Side-chain replacements in a minibinder against a bacterial polymerase beta nucleotidyltransferase domain-containing protein

The starting design was a helical minibinder of 91 residues, modelled with its second helix lying along a helix of the target, a bacterial polymerase beta nucleotidyltransferase domain-containing protein. All structures and binding effects described here were computed, and none was measured.

Target sequence: MKDLISFFRRRRKIAAVYLFGSTATGRDHRGSDLDLAIVSKKRLSESERLALETELSSLLQRDVDLIVFGQATPLLQHQILKYGRLICENDPEERIRQEVQARTEYLDTRYLFREIPG

Starting binder sequence: SEEEELEELLSPEEKAKAISERRLQAKYEGLSMLKRLEKKGIPREVIDAFKEFHEEKMEELKKSKDPKPVRKIFNMFMKVIKLYQKILDSQ

At one end of the interface, binder Lys17 and Glu21 formed salt bridges with target Glu89 and Arg95, respectively. In the middle, binder Leu24, Gln25, Tyr28 and Glu29 covered a nonpolar patch around target Ile96 and Val100, while binder Lys27 paired with target Glu93. Farther along, binder Ser32 and Arg36 met target Thr104, and Asp89 of binder helix 4 rested against target Tyr111. Each variant was compared with the parent sequence, meaning the best design up to that point, which at first was the starting design.

The Tyr28Leu variant was predicted to bind worse than the parent sequence. The tyrosine had lain across target Glu93, Arg97 and Val100 and made a hydrogen bond to Glu93. With leucine, the binder could not be placed reliably on the target. Leucine has neither the broad ring nor the hydroxyl, and either loss may have mattered.

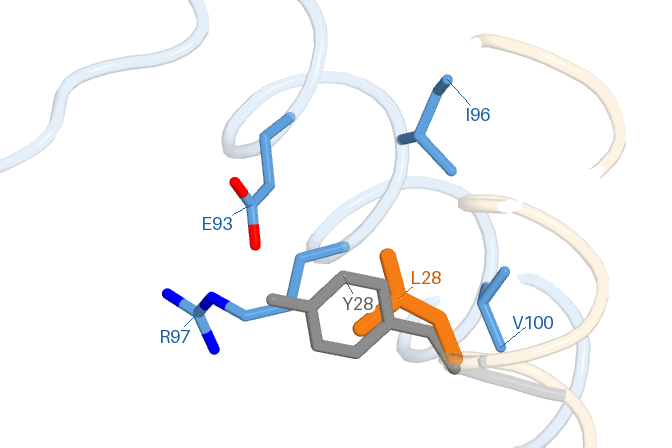
Tyr28Leu overlaid on the parent pose, with the old side chain in gray, the new one in orange and target Glu93, Ile96, Arg97 and Val100 in blue. These views use one predicted model apiece and draw its polar contacts as dashes; some don't hold up in repeat predictions, and the text doesn't count them.

Leu88Phe, in helix 4, left predicted binding about the same and was not kept. The leucine had no persistent contact with the target, whereas the larger phenylalanine reached target Asp108. Binder Gln85 gained a hydrogen bond to that aspartate, but binder Asp89 brought a like charge near it, and binder Gln25 lost contact with target Ile96. The gains and losses may have cancelled.

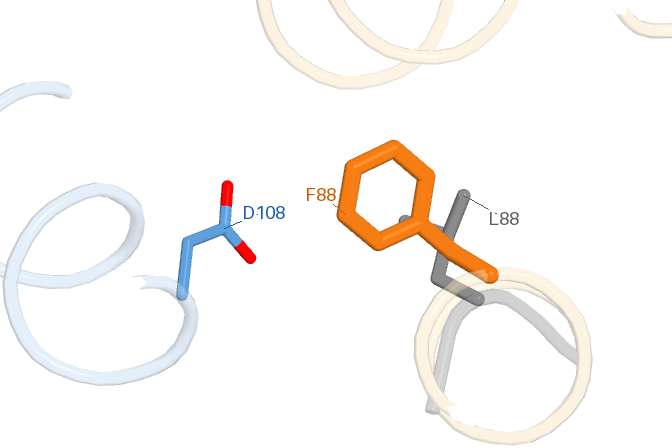
Leu88Phe beside target Asp108.

For Glu21Gln + Glu29Met + Gln85Asp + Ser90Leu, the predicted effect was negative. The two glutamates had formed salt bridges with target Arg95 and Arg103, which neutral replacements cannot do. Binder Gln85 had only grazed target Leu107 and Asp108, and Ser90 had no regular partner. No dependable model of the complex emerged, and although the lost charge pairs were a plausible cause, no single replacement could be blamed.

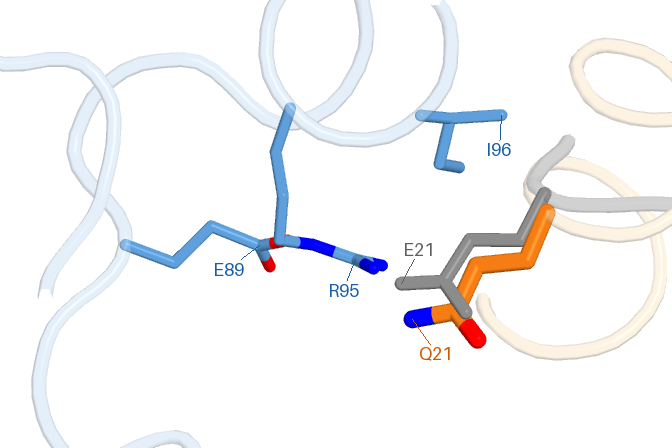
The Glu21Gln replacement with target Glu89, Arg95 and Ile96.

Ser32Arg scored below the parent sequence. The small serine had made a hydrogen bond to target Thr104, and the variant had no well-defined bound position. Arginine was probably too large for a site where the two helices ran close together.

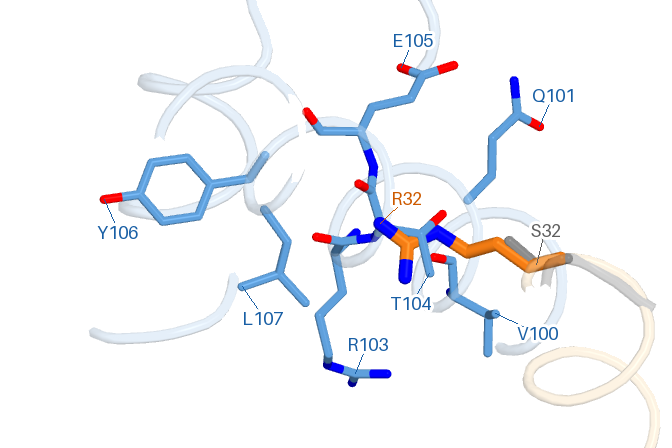
Ser32Arg overlaid on the parent pose, near target Val100, Arg103, Thr104 and Leu107.

With Lys17Ile, predicted binding was weaker. The lysine had paired with target Glu89 at the edge of the interface, and after its replacement the binder's placement was uncertain. A branched, nonpolar side chain may have been a poor match for these charged surroundings.

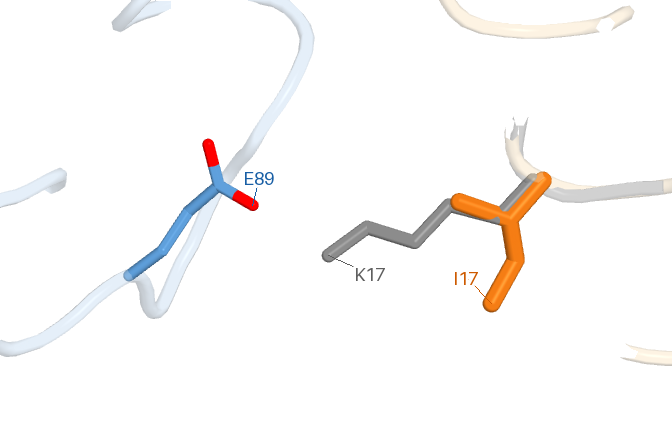
Lys17Ile superimposed on the parent pose, with target Glu89.

Tyr28Val was predicted to bind worse, so the starting design remained the parent sequence. No reliable bound arrangement was found. Valine is shorter still than leucine, and presumably could not span target Glu93, Arg97 and Val100 as the ring had. It also offers no side-chain hydrogen bond and is less favorable in a helix.

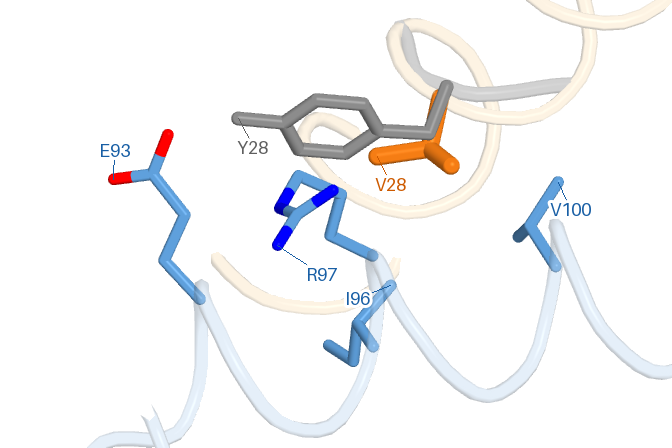
Tyr28Val superimposed on the parent pose, with target Glu93, Ile96, Arg97 and Val100.

Gln25Arg made predicted binding much stronger, and this variant became the parent sequence. The glutamine had simply rested against target Ile96. Arginine kept that contact and added a salt bridge to target Glu99, while binder Leu24 gained contact with target Pro92. A long side chain able to cover a nonpolar residue and reach an acid beyond it apparently outweighed the like charge of nearby target Arg95.

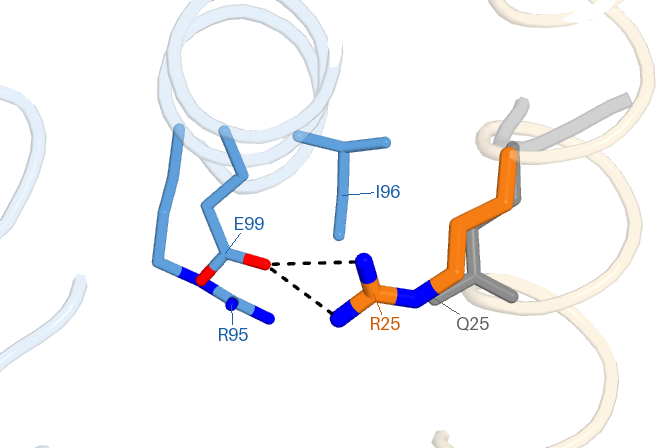
Gln25Arg among target Arg95, Ile96 and Glu99.

Leu24Val + Arg25Glu + Tyr28Phe + Glu29Trp scored far below the new parent sequence. The complex could not be modelled with confidence, so only the former contacts offered clues. The replacements shortened the side chain lying on target Pro92, Glu93 and Ile96, reversed the charge facing target Glu99, removed the hydroxyl directed at target Glu93 and put a bulky ring beside target Val100. Their separate effects could not be resolved.

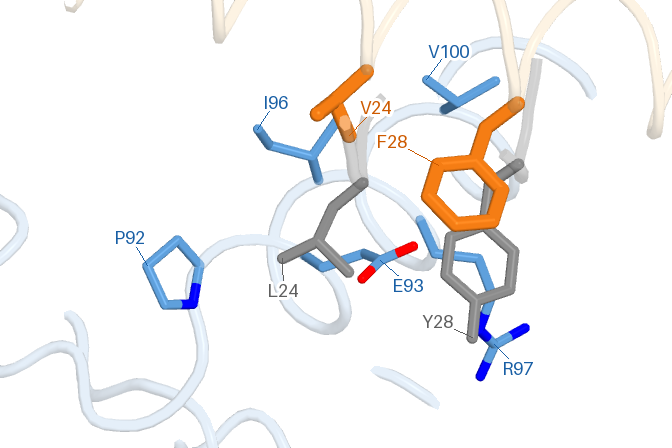
Tyr28Phe and Leu24Val with target Pro92, Glu93, Ile96, Arg97 and Val100.

The predicted effect of Lys17Arg was roughly neutral, and lysine was retained. Lysine had paired with target Glu89 while lying near the like charge of target Arg95, whereas arginine made no lasting contact. The salt bridge therefore seemed dispensable in this background, and the earlier isoleucine result may have owed more to the nonpolar side chain than to loss of that particular pair.

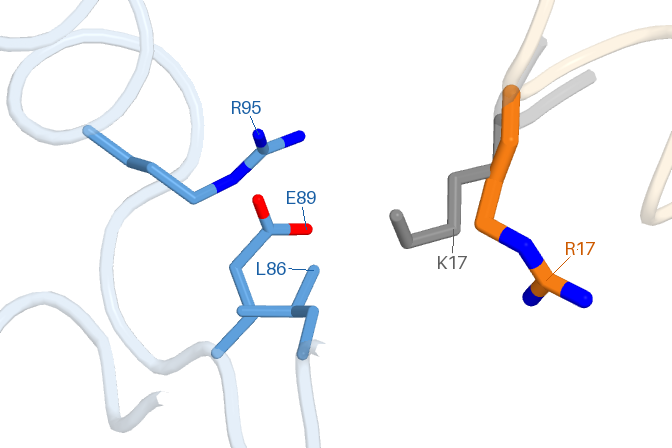
Lys17Arg near target Leu86, Glu89 and Arg95.

Leu24Gln was predicted to bind much worse. The leucine had nestled against target Pro92, Glu93 and Ile96, and no convincing complex was obtained with glutamine. A polar amide was probably ill suited to this largely nonpolar surface, where it would shed water with little compensation.

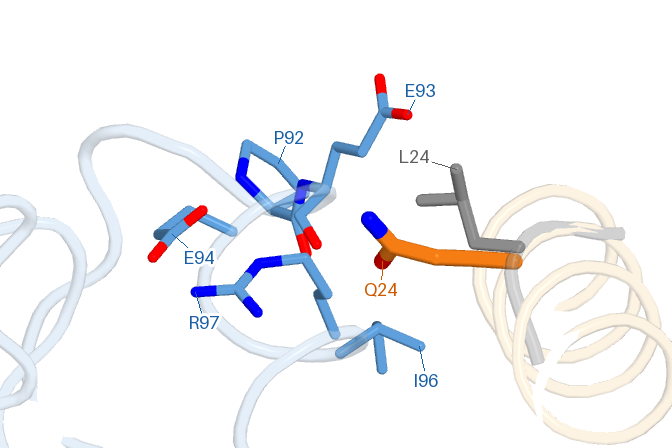
Leu24Gln overlaid on the parent pose, near target Pro92, Glu93 and Ile96.

Tyr28Arg had a large negative predicted effect. Arginine could in principle have paired with target Glu93, the tyrosine's hydrogen-bond partner, but the variant found no clear position on the target. It lacked the aromatic ring that had covered target Val100, and its charge may have been repelled by target Arg97.

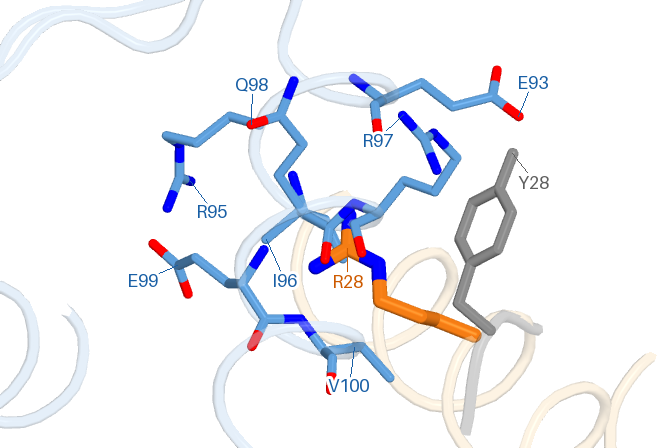
Tyr28Arg placed on the parent pose, with target residues including Glu93, Ile96, Arg97 and Val100.

Predicted binding of Tyr28Met was much weaker than that of the parent sequence. Its bound geometry was also unresolved. Methionine is long and nonpolar, yet like leucine, valine and arginine it did not substitute for tyrosine. Together these variants suggested that the site favored a flat ring, a hydrogen bond from the hydroxyl to target Glu93, or both.

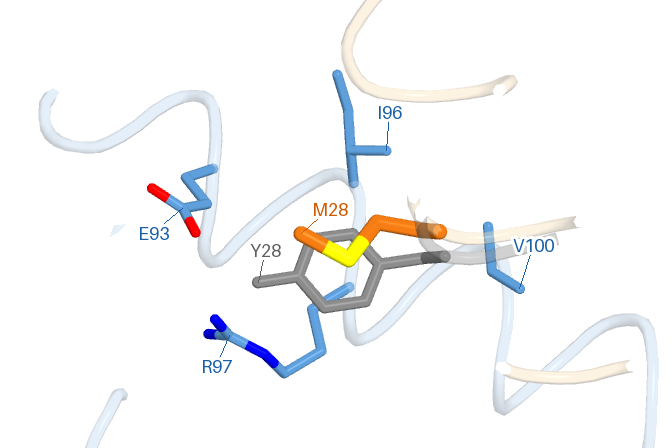
Tyr28Met with target Glu93, Ile96, Arg97 and Val100.

Glu52Lys, in helix 3, scored above the parent sequence and was carried forward. Neither side chain made a consistent contact with the target. Elsewhere, binder Gln85 gained a hydrogen bond to target Asp108, binder Asp89 came near that same acid, and binder Leu24 lost contact with target Pro92. The same changes around Asp108 had accompanied Leu88Phe without benefit, so the contacts did not explain the result. An effect on overall charge or on the binder's own fold was possible.

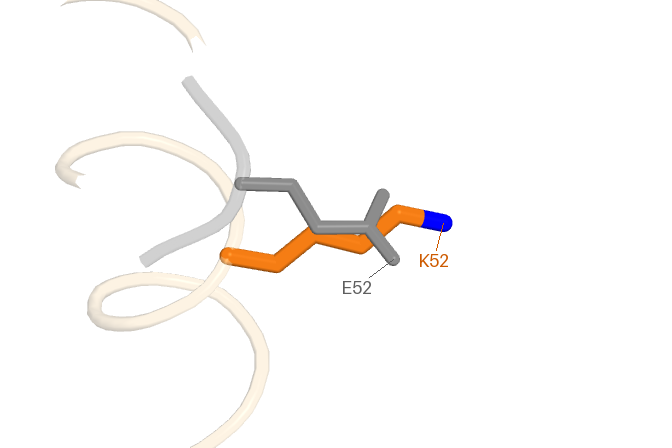
Glu52Lys, with no target residue close enough to be drawn.

Glu21Asp + Leu31Ile + Glu38Lys + Lys82Asp was predicted to bind better, and all four replacements entered the parent sequence. Binder Asp21 preserved the glutamate's salt bridge to target Arg95 and its contact with target Ile96, still near the like charge of target Glu89. Positions 31 and 38 had no stable target contact before or after. In helix 4, Asp82 formed a salt bridge to target Arg103 where the lysine had had no partner, and in helix 2 Leu24 regained target Pro92. The new charge pair may have helped, but no variant tested it alone.

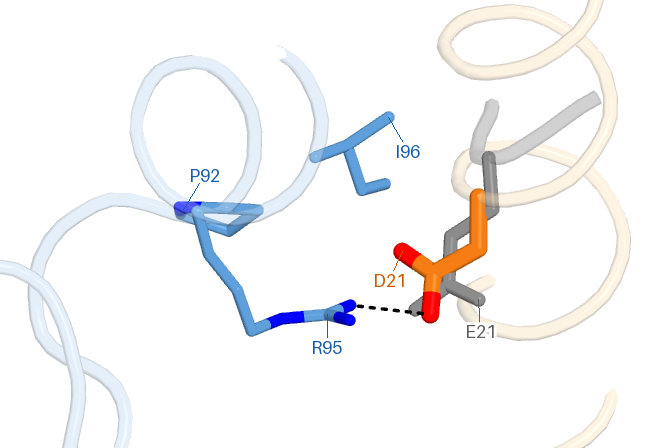
The Glu21Asp replacement beside target Pro92, Arg95 and Ile96.

For Arg25Tyr, the predicted effect was positive, and the replacement was kept. Tyrosine gave up the salt bridge to target Glu99 but formed hydrogen bonds with both Glu99 and Arg95, and it covered target Val100 as well as Ile96. Binder Ser32 also settled against target Thr104, and binder Asp21 no longer lay near target Glu89. Both arginine and tyrosine had thus reached polar partners that the original glutamine had not. Tyrosine probably did better by covering more nonpolar surface without placing a positive charge beside Arg95.

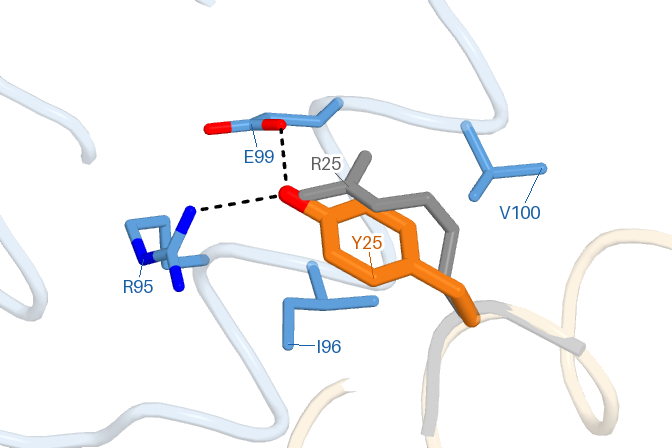
Arg25Tyr among target Arg95, Ile96, Glu99 and Val100.

Leu24Phe scored far below the parent sequence. Phenylalanine touched the same target residues as leucine, namely Pro92, Glu93 and Ile96, but contacts were lost elsewhere. These were the hydrogen bond from binder Tyr25 to target Arg95, the close fit of binder Ser32 against target Thr104, and the salt bridge from binder Arg36 to target Asp108. The larger ring may have shifted helix 2. Taken with Leu24Gln, this suggested that both size and nonpolar character mattered here.

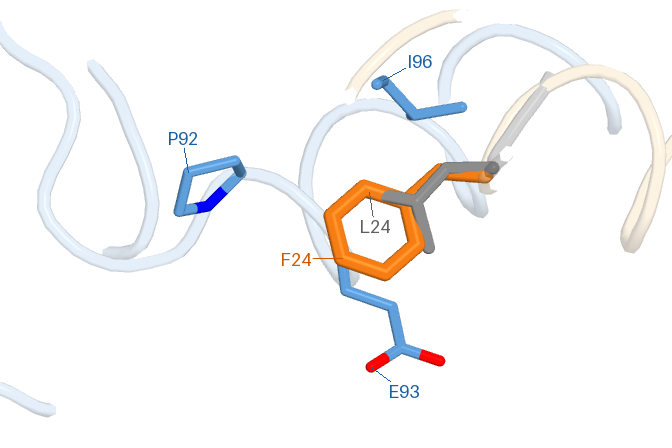
Leu24Phe against target Pro92, Glu93 and Ile96.

With Arg36Glu, predicted binding was much weaker, and arginine was retained. Glutamate still touched target Thr104, but the salt bridge to target Asp108 gave way to two neighboring negative charges. Binder Lys39 took up a salt bridge with Asp108, yet binder Gln85 lost its contacts with target Leu107 and Asp108, and binder Ser32 fitted less closely against Thr104. Repulsion probably loosened this end of the interface.

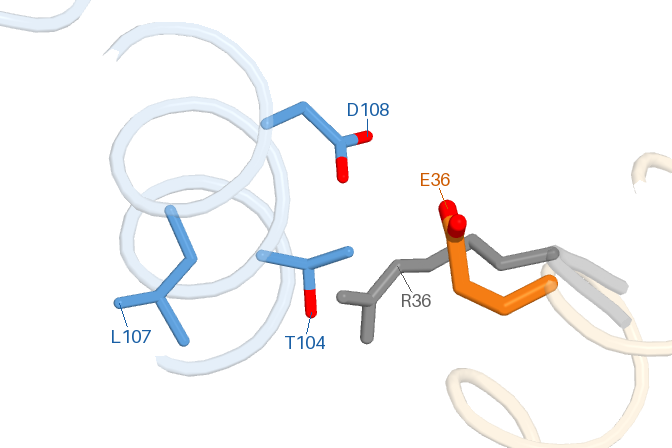
Arg36Glu with target Thr104, Leu107 and Asp108.

The best design overall was the one produced by Arg25Tyr. It differed from the start by Glu21Asp + Gln25Tyr + Leu31Ile + Glu38Lys + Glu52Lys + Lys82Asp, was predicted to bind far better than the starting design, and had a confidently modelled interface.

Final binder sequence: SEEEELEELLSPEEKAKAISDRRLYAKYEGISMLKRLKKKGIPREVIDAFKKFHEEKMEELKKSKDPKPVRKIFNMFMKVIDLYQKILDSQ

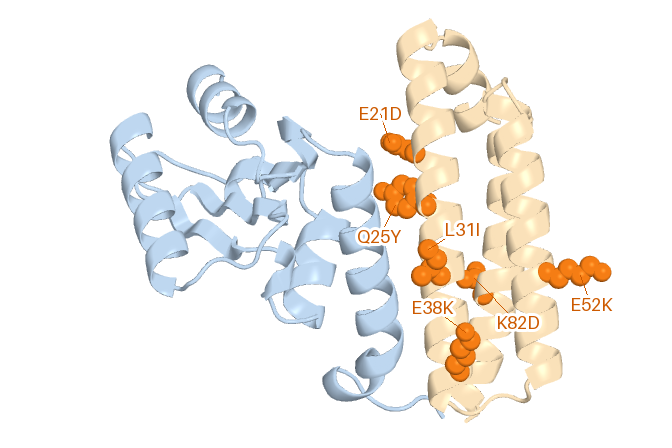
The whole final complex, with the target in pale blue, the binder in pale orange and the side chains that differ from the start as orange spheres.

Overall, the predictions favored a binder helix that covered target Ile96 and Val100 through positions 24, 25 and 28. Position 24 was best served by a medium-sized nonpolar leucine, and position 28 by tyrosine, with its ring on the target and a hydrogen bond to target Glu93. Position 25 rewarded a side chain that both covered target Ile96 and reached target Glu99, with tyrosine ahead of arginine and arginine well ahead of glutamine.

Around this center, the favored design complemented the target's polar groups. It had acids at binder positions 21 and 29 opposite target Arg95 and Arg103, lysine at 27 opposite target Glu93, a small serine at 32 against target Thr104, and arginine at 36 opposite target Asp108. Position 17 accepted lysine or arginine. Binder helix 4 added contacts from Gln85 to target Leu107 and Asp108 and from Asp89 to target Arg110, although the salt bridge from binder Asp82 did not persist in the final model. The predictions argued against aliphatic side chains, methionine or arginine at 28, a polar or bulkier residue at 24, a long basic residue at 32, a nonpolar residue at 17, and an acid at 36 facing target Asp108.